# A helical minibinder against a replication-associated protein

The target is a replication-associated protein with an ORF2/G2P domain, and the chain used here may be only one domain of it.

Target sequence: MYKRDIWTFKDSLEVEEKHTGRYGAPGQRREKKKKATPEQIKKQNQWMKVRKVRRLIKWNFTEGDYWLTFTYRASDRPKDMEAAKKDMSNLLNRLKYHYKKQDKQLKWILKMEQGARGAIHAHAIINRIDGGDLLLARQWKKGRVHMQLLYEEGGFQDLAEYIAKVSDLSQGEPYSRSRNMIEHDPETKILKRRTWKKEIKPPKGYYVDKTSVVEGINPVTGYPYRYYTLIKIGGDTSVQGKHIHRGG

The site centres on a face of β-strands carrying the target's W67, T69, T71, H121, H123, R144, H146 and Q148. Beside it lies a helix bearing D158, L159 and Y162, and loops supply E63, R117, Y151, E153 and K165. The binder is a 92-residue, three-helix design that approaches mainly with its second and third helices.

Starting binder: NEEAVEILEEFLDIQYKEFEKFLKKVRKIMKKRGPNTFMDFYLNSLGKQFEYEARKLIKRVENGEDLEEIMRKFLRGQAKTNKQTIQLAEDS

Predicted complex (target, then binder):
């Protein structure tokens, strides 16, 4: 038996298939477990954090939403990280008011950073609003706003990896988020087969993102798992085409 | 039509090579200023974003959108991206 979890998004599904002590194949001899090293446990935990952040982004944001960096002018630099966090809290409160005026709920993910030279920056994912470039520039009075728009490549994998990255500036979580974020539990099934089929058969209307497929053995539990993304045919993320550039 | 797509592909190849040169220049400047994890992520992501956006533009021309307007809008977007990249490097 194995457990299958499915998370549903606008244009994709994410699937995890795993064995556990409860859902292992009956009567089959398991490989002897090796004790996981601290580094293996850290990598597994990071992998799970990245997937959690990616799912959070996929549920709450879309292509064209804001990917922002707030920097300070020299005269307005905060004395420490706590002062910078206060500045961001005040900014987000002002933005929430302006979003409410347009009948919109502000959604945000915030990551604080400090460069090697000690310069503090804030990075944020924020949902789009009409006139948002002017609004953001007016509301951040302590320096410059650098604005990019989100693009959905690899289901936000690289962005999620950056946001989830632990630093010595983290005091618990590597990022913070607004409380109004949509989160869904997966649809869970217990399957009676000994294990999953090697070939992934997508449901009707989807195809497998072959670059998303990860298989392995969980170093903490010693049990096999597989994780993959299914992309909805004809959805916004199903852009097909040739490579525009090839190195060399 | 096919001719418009071929023109766009050639245009985008040229633009990618110019963008790659720009990114290399920014990386040299950032190396002199010391380690910066965010700028490393940001610069790496811009190359991937170019490729993703280019595929979308080709599909739009295949679907009959105006080639000249797409090329003009792309050039304006790249100029904005380059300006923001320099400003962000200076602020970092």
């Amino acid at each position: 038996m194995y457990k299958r979890d499915i998370w549903t998004f606008k244009d994709s599904l994410e699937v995890e298939e795993k064995h556990t002590g409860r859902y292992g194949a009956p009567g089959q001899r398991r490989e002897k477990k090796k004790k996981a090293t601290p580094e293996q446990i850290k990598k597994q935990n990071q992998w799970m954090k990245v997937r959690k952040v990616r799912r959070l982004i996929k549920w709450n944001f879309t292509e064209g939403d804001y990917w922002l960096t707030f920097t300070y002018r020299a005269s307005d630099r905060p004395k420490d990280m706590e002062a910078a966090k206060k500045d961001m809290s005040n900014l987000l409160n002002r933005l929430k008011y302006h979003y409410k005026k347009q009948d919109k709920q502000l959604k945000w993910i915030l990551k604080m950073e400090q460069g090697a030279r000690g310069a503090i920056h804030a990075h944020a994912i924020i949902n789009r609003i009409d006139g948002g470039d002017l609004l953001l520039a007016r509301q951040w009075k302590k320096g410059r706003v650098h604005m990019q728009l989100l693009y959905e490549e690899g289901g936000f994998q690289d962005l999620a990896e950056y946001i989830a990255k632990v630093s010595d500036l983290s005091q618990g979580e590597p990022y913070s988020r607004s409380r109004n974020m949509i989160e869904h539990d997966p649809e869970t099934k217990i399957l009676k087969r000994r294990t999953w089929k090697k070939e992934i058969k997508p449901p009707k209307g989807y195809y497998v993102d072959k670059t998303s497929v990860v298989e392995g053995i969980n170093p903490v539990t010693g049990y096999p798992y597989r994780y993959y993304t299914l992309i909805k045919i004809g959805g916004d993320t199903s852009v097909q085409g040739k490579h525009i550039h090839r190195g060399g | 039509n096919e001719e418009a797509v071929e023109i766009l592909e050639e245009f985008l190849d040229i633009q990618y090579k110019e963008f790659e040169k720009f990114l290399k220049k920014v990386r040299k400047i950032m190396k002199k200023r010391g380690p910066n994890t965010f700028m490393d992520f940001y610069l790496n992501s811009l190359g991937k974003q170019f490729e993703y956006e280019a595929r979308k533009l080709i599909k739009r021309v295949e679907n009959g959108e105006d080639l000249e307007e797409i090329m003009r809008k792309f050039l304006r977007g790249q100029a904005k991206t380059n300006k923001q990249t320099i400003q962000l490097a200076e602020d970092s």

Every structure and outcome here is a computed prediction, and none has been tested at the bench. Each round mutates the best design so far, which I call the template, and is judged against it.

## The binder's C-terminus and second helix

Round 1 is S92V, at the binder's last residue, where the serine only grazes the target's R117, A119 and H121. With this mutation, predicted binding goes up relative to the starting design. The valine packs against the target's H121, while the binder's Y52 loses its packing on the target's E153. A branched, nonpolar side chain probably covers the histidine ring better than a small hydroxyl can. This variant becomes the template.

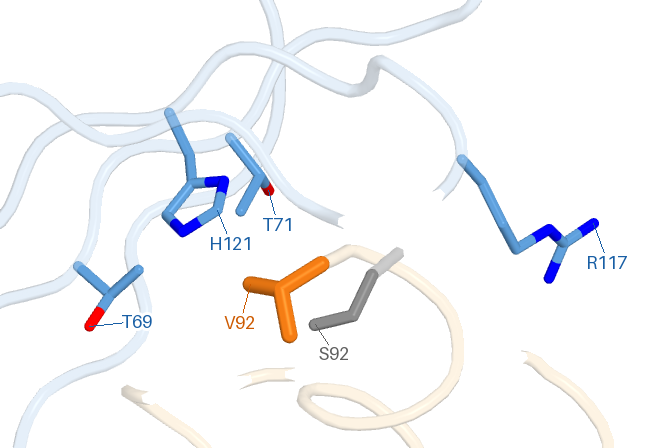
S92V near the target's T69, T71, R117 and H121, with the old side chain in gray, the new one in orange and target residues in blue. In every panel, a dashed line is a polar contact in that particular model; the text follows the consensus of the predictions, so the two can differ.

Round 2 tries E51N in helix 2, where the glutamate has no lasting contact with the target. Given E51N, the model expects essentially unaltered binding. The asparagine finds no steady partner either, so the lost charge seems to matter little, and the template stays.

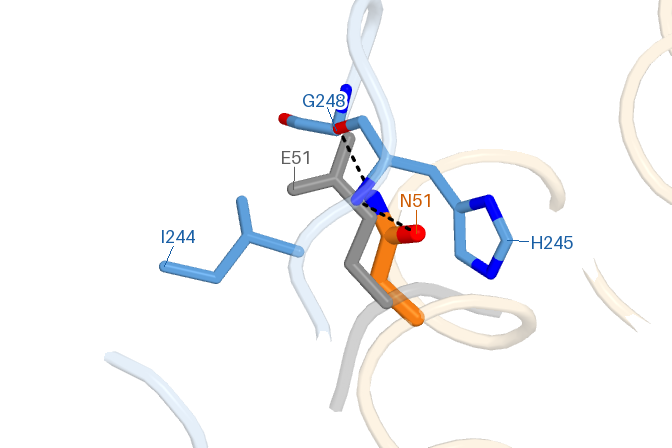
E51N, with the target's I244, H245 and G248.

Round 3 combines N36S/F41N/E53V/V92T. The binder's N36 and E53 have no steady contacts, V92 rests on the target's H121, and F41 sits among the target's W67, D158, L159 and Y162. What this set does is sharply reduce predicted binding, and the binder adopts a different pose. N41 now lies against the target's A137, R144 and V145, hydrogen bonding to the backbone of G143 and V145, while the binder's S36, V53 and T92 engage nothing consistently. I suspect the loss of the phenylalanine, since a small amide is a poor substitute in a largely hydrophobic patch, but the mutations are not tested separately. The set is dropped.

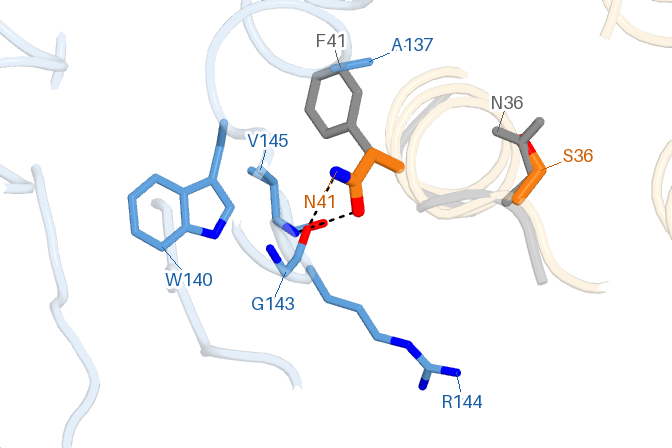
F41N and N36S, with the old binder laid onto the new pose, near the target's A137, W140, G143, R144 and V145.

## The strand face and its surroundings

Round 4 brings Y42Q/E51N/Q87E/D91E. In helix 2, Y42 packs on the target's Q148 and E51 is free. In helix 3, Q87 packs on the target's R144, while D91 forms a salt bridge with that arginine and both packs on and hydrogen bonds to the target's T71 and H146.

One would expect this variant to bind more tightly than the template. Q42 now hydrogen bonds to the target's Q148, and E87 adds a salt bridge to R144. E91 keeps the aspartate's hydrogen bonds and salt bridge, with its packing shifted from H146 to R144. The binder's Q84 also regains a hydrogen bond to the target's M147 backbone, seen in the starting design. Flanking the arginine with carboxylates is a plausible source of the gain, though no single mutation can claim it. N51 still has no partner and was neutral alone. The whole set enters the template.

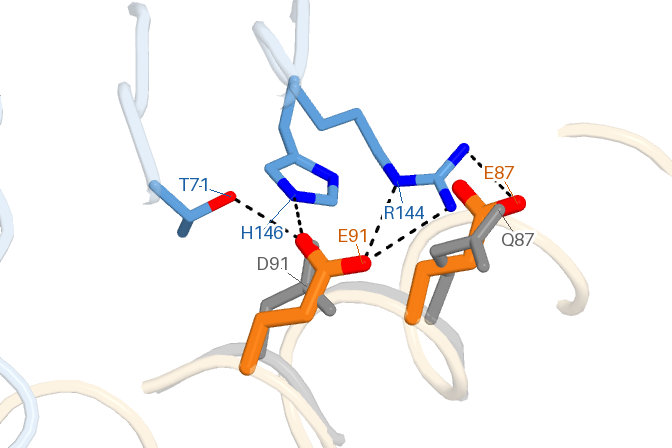
D91E and Q87E, with the target's T71, R144 and H146.

Round 5 makes E91L, replacing the glutamate that engages the target's T71, R144 and H146. In the prediction, E91L appears detrimental to binding. Leucine still packs on T71 but can form neither the hydrogen bonds nor the salt bridge. The binder's E87 also loses its packing on R144, and a new hydrogen bond from the binder's Q49 to the target's Q148 evidently does not compensate. This spot seems to need a carboxylate more than nonpolar bulk, so E91 stays.

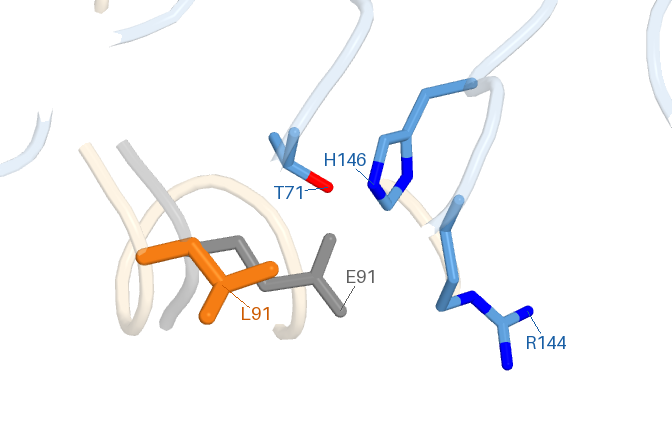
E91L, with the target's T71, R144 and H146.

Round 6 is Q42E/L46F/Q49I/E87K. Beforehand, the binder's Q42 hydrogen bonds to the target's Q148, L46 brushes that same residue, Q49 packs on Y151, and E87 pairs with R144. By the model's estimate, this binder should hold the target about as avidly as the template does. E42 keeps the hydrogen bond, I49 keeps the packing, and F46 has no steady contact.

The surprise is K87, which puts a positive charge beside the target's R144. The binder's E53 also comes near the target's like-charged E63, and Q84 loses its backbone hydrogen bond, while the binder's F38 gains packing on the target's W67. Either gains offset losses, or the salt bridge from position 87 is worth less than it looks. The template is unchanged.

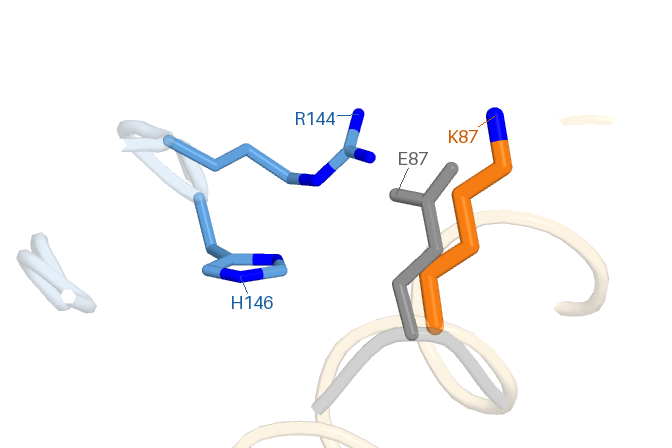
E87K, with the target's R144 and H146.

Round 7 tests Q84M in helix 3, where the glutamine hydrogen bonds to the backbone of the target's M147. Predicted binding rises over the template's. Methionine gives up that bond and lies across the target's H146 and Q148, and the binder's E87 picks up packing on H146 too. A flexible, nonpolar side chain can follow the surface of a strand, and burying that surface is probably worth more than a hydrogen bond that comes and goes between designs. Q84M is carried forward.

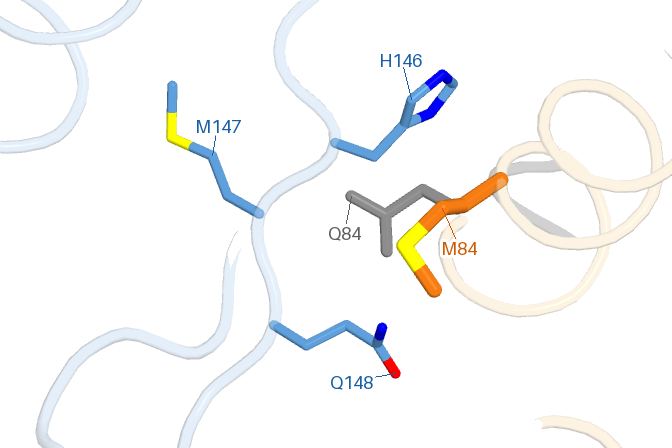
Q84M, with the target's H146, M147 and Q148.

## The target's loops and C-terminal stretch

Round 8 is Q49K, at a helix 2 glutamine that packs on the target's Y151. Given the lysine, the model expects much the same binding. It packs on Y151 as well, just as isoleucine did in round 6, which suggests that the ring needs only some aliphatic surface to lean on. The template keeps Q49.

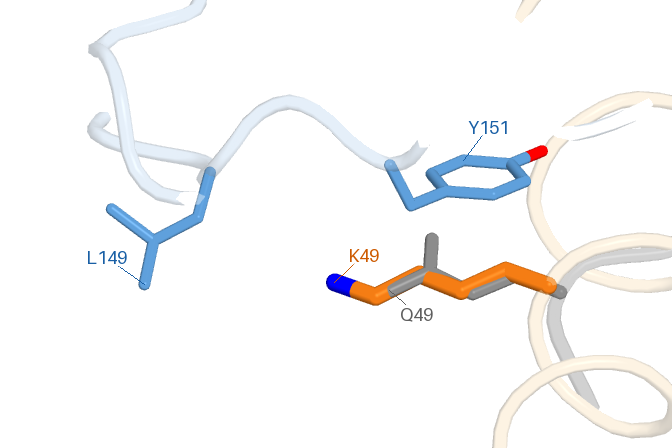
Q49K, with the target's L149 and Y151.

Round 9 combines R55Y/K56H/E87A/V92A. The binder's R55 and K56 form salt bridges with the target's E153 and E63, respectively. E87 pairs with the target's R144 and packs on it and H146, and V92 packs on H121. The net effect is a large drop in predicted binding.

Y55 turns to the target's V239 and K242, hydrogen bonding to the latter, while H56 only skims V239. A87 hardly reaches its former partners, though A92 still packs on H121. Packing on the target's E153 passes from the binder's Y52 to its K48. Stripping salt bridges from both ends of the interface is the likely cost, but I cannot divide it among the mutations. None is kept.

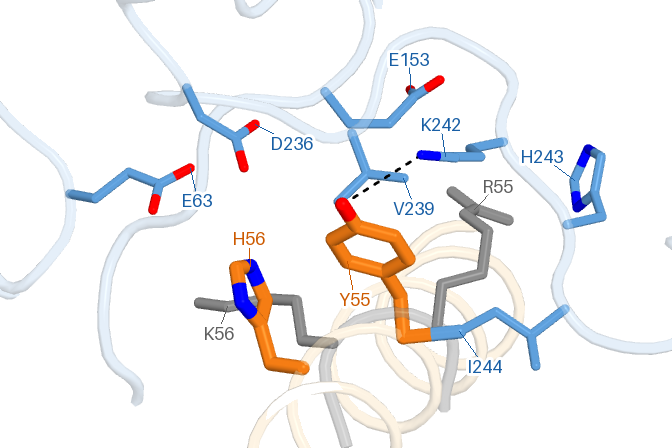
R55Y and K56H, with the target's E63, E153, V239 and K242 among the residues drawn.

Round 10 moves to helix 1 with Y16F. The tyrosine packed on the target's H245 in the starting design but has no steady contact in the template. One would expect this variant to bind about as tightly as the template. F16 just brushes the target's R246, on which the binder's N51 now packs. These peripheral contacts seem to add little, and the tyrosine stays.

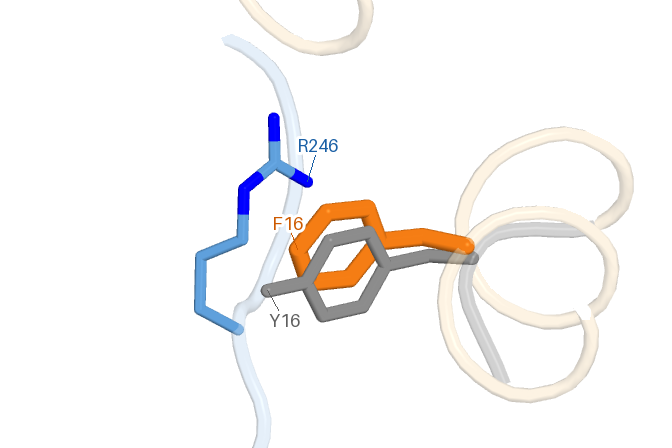
Y16F, with the target's R246.

## Around the target's Y162

Round 11 is F38S, near the start of helix 2, where the phenylalanine packs on the target's H123 and Y162. The mutation appears to harm binding in the model. Serine hydrogen bonds to the target's H121, H123 and Y162, and the binder's D13 gains packing on the target's H245. Meanwhile the binder's Y52 and E87 lose their packing on the target's E153 and H146, respectively. The new hydrogen bonds look attractive, but they compete with water and probably cannot repay the loss of a buried ring. F38 is retained.

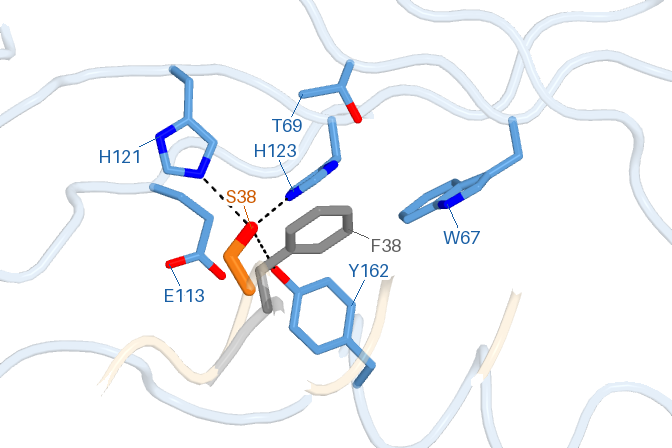
F38S, with the target's W67, H121, H123 and Y162 among the residues drawn.

Round 12 changes the neighbouring residue with T37D. The threonine packs on the target's Y162 and K165. The mutant is predicted to bind about as avidly as the template. Aspartate keeps the packing on K165 and adds a salt bridge to it, but lets go of Y162. This looks like an even trade, and it is not adopted.

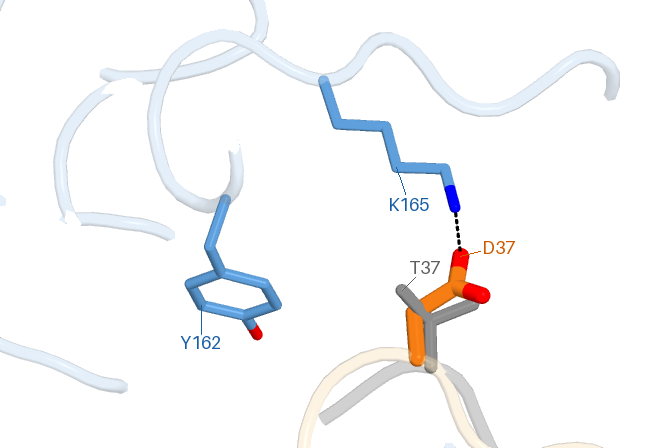
T37D, with the target's Y162 and K165.

## Helix 1 and the central contacts

Round 13 is K17E, at a helix 1 lysine with no regular partner on the target. Computed binding is flat against the template. The glutamate also stays unengaged, which presumably explains why reversing the charge has so little effect. K17 remains.

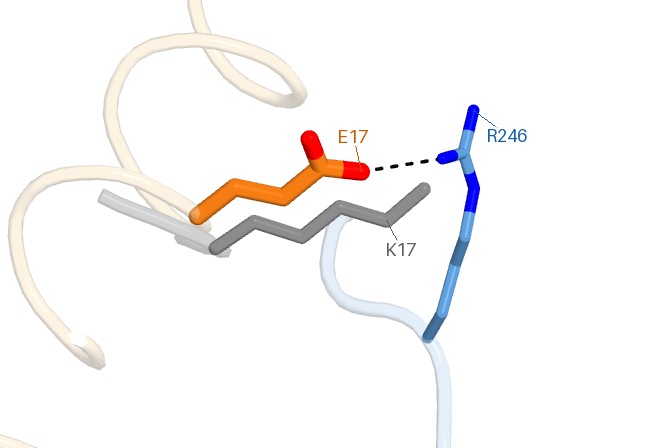
K17E, with the target's R246.

Round 14 makes F41I/K48M/L88V/E91K. In helix 2, F41 packs on the target's W67, D158, L159 and Y162, and K48 forms a salt bridge with D158. In helix 3, L88 packs on the target's T69 and H146, and E91 engages T71, R144 and H146. Given this set, the model expects greatly diminished binding. It cannot place the binder with any confidence, so there are no new contacts to read. The set shrinks hydrophobic side chains, removes salt bridges and puts a lysine where a glutamate faced an arginine. Any of these could contribute, and all are discarded.

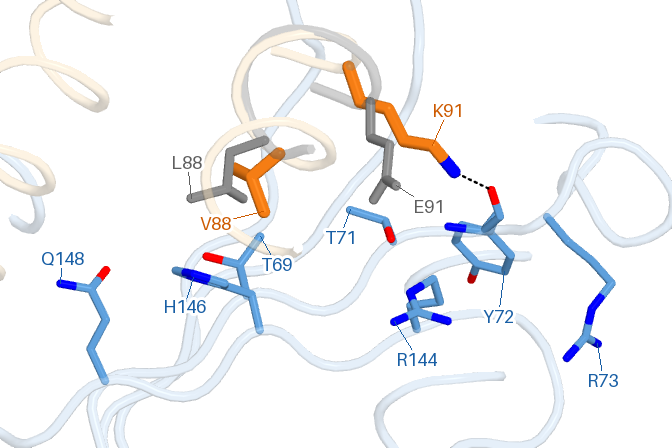
E91K and L88V, with the target's T69, T71, R144 and H146 among the residues drawn.

Round 15 is A4K, near the binder's N-terminus, where the alanine makes no steady contact. The mutation essentially leaves predicted binding as it was. The lysine is too far from the target to engage it, and the template stands.

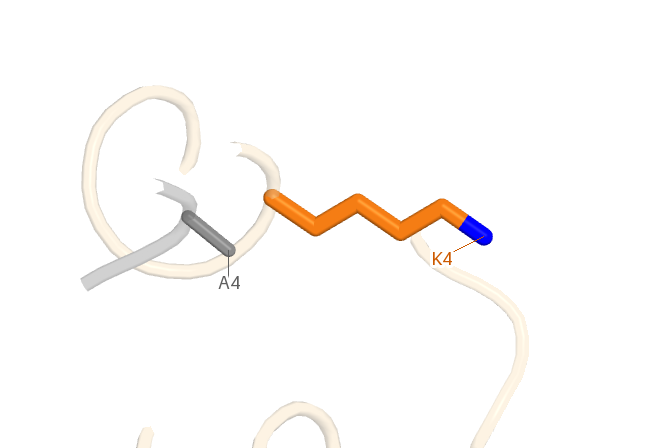
A4K, with no target residue close enough to be drawn.

## The interface as a whole

The best design is the template from round 7, carrying Y42Q/E51N/Q84M/Q87E/D91E/S92V. It is predicted to bind far better than the starting design, and its interface is modelled with confidence.

Final binder: NEEAVEILEEFLDIQYKEFEKFLKKVRKIMKKRGPNTFMDFQLNSLGKQFNYEARKLIKRVENGEDLEEIMRKFLRGQAKTNKMTIELAEEV

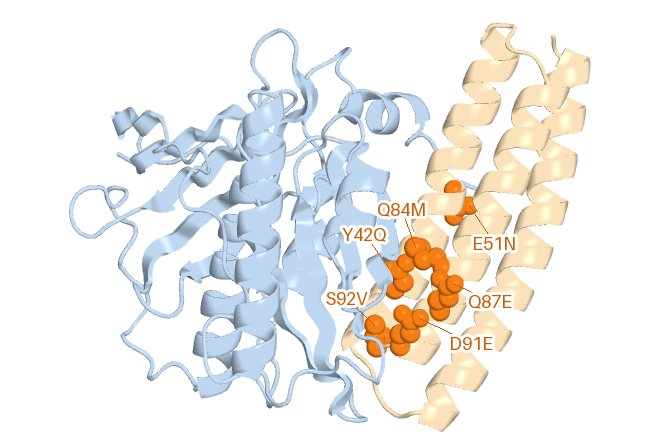
The whole final complex, with the target in pale blue, the binder in pale orange and side chains that differ from the start as orange spheres.

The predictions favor aromatic side chains on helix 2, with the binder's F38 against the target's H123 and Y162, and F41 in the patch around W67 and L159. On the strand face they favor nonpolar cover from the binder's M84, L88 and V92, alongside a carboxylate at 91 that reaches the target's T71, R144 and H146. The evidence is cleanest at binder positions 38, 84, 91 and 92, each of which was changed alone.

The favored design also matches the target's D158, E153 and E63 with the binder's K48, R55 and K56, and uses Y52 to pack on E63 and E153. Its Q42 hydrogen bonds to the target's Q148 and its E87 pairs with R144, though the individual worth of these contacts is unresolved. Binder positions 4, 16, 17, 37, 49 and 51 tolerate the changes tried. What the predictions disfavor is trading an interface phenylalanine for a small polar residue, giving up the acid at 91, or removing several salt bridges at once.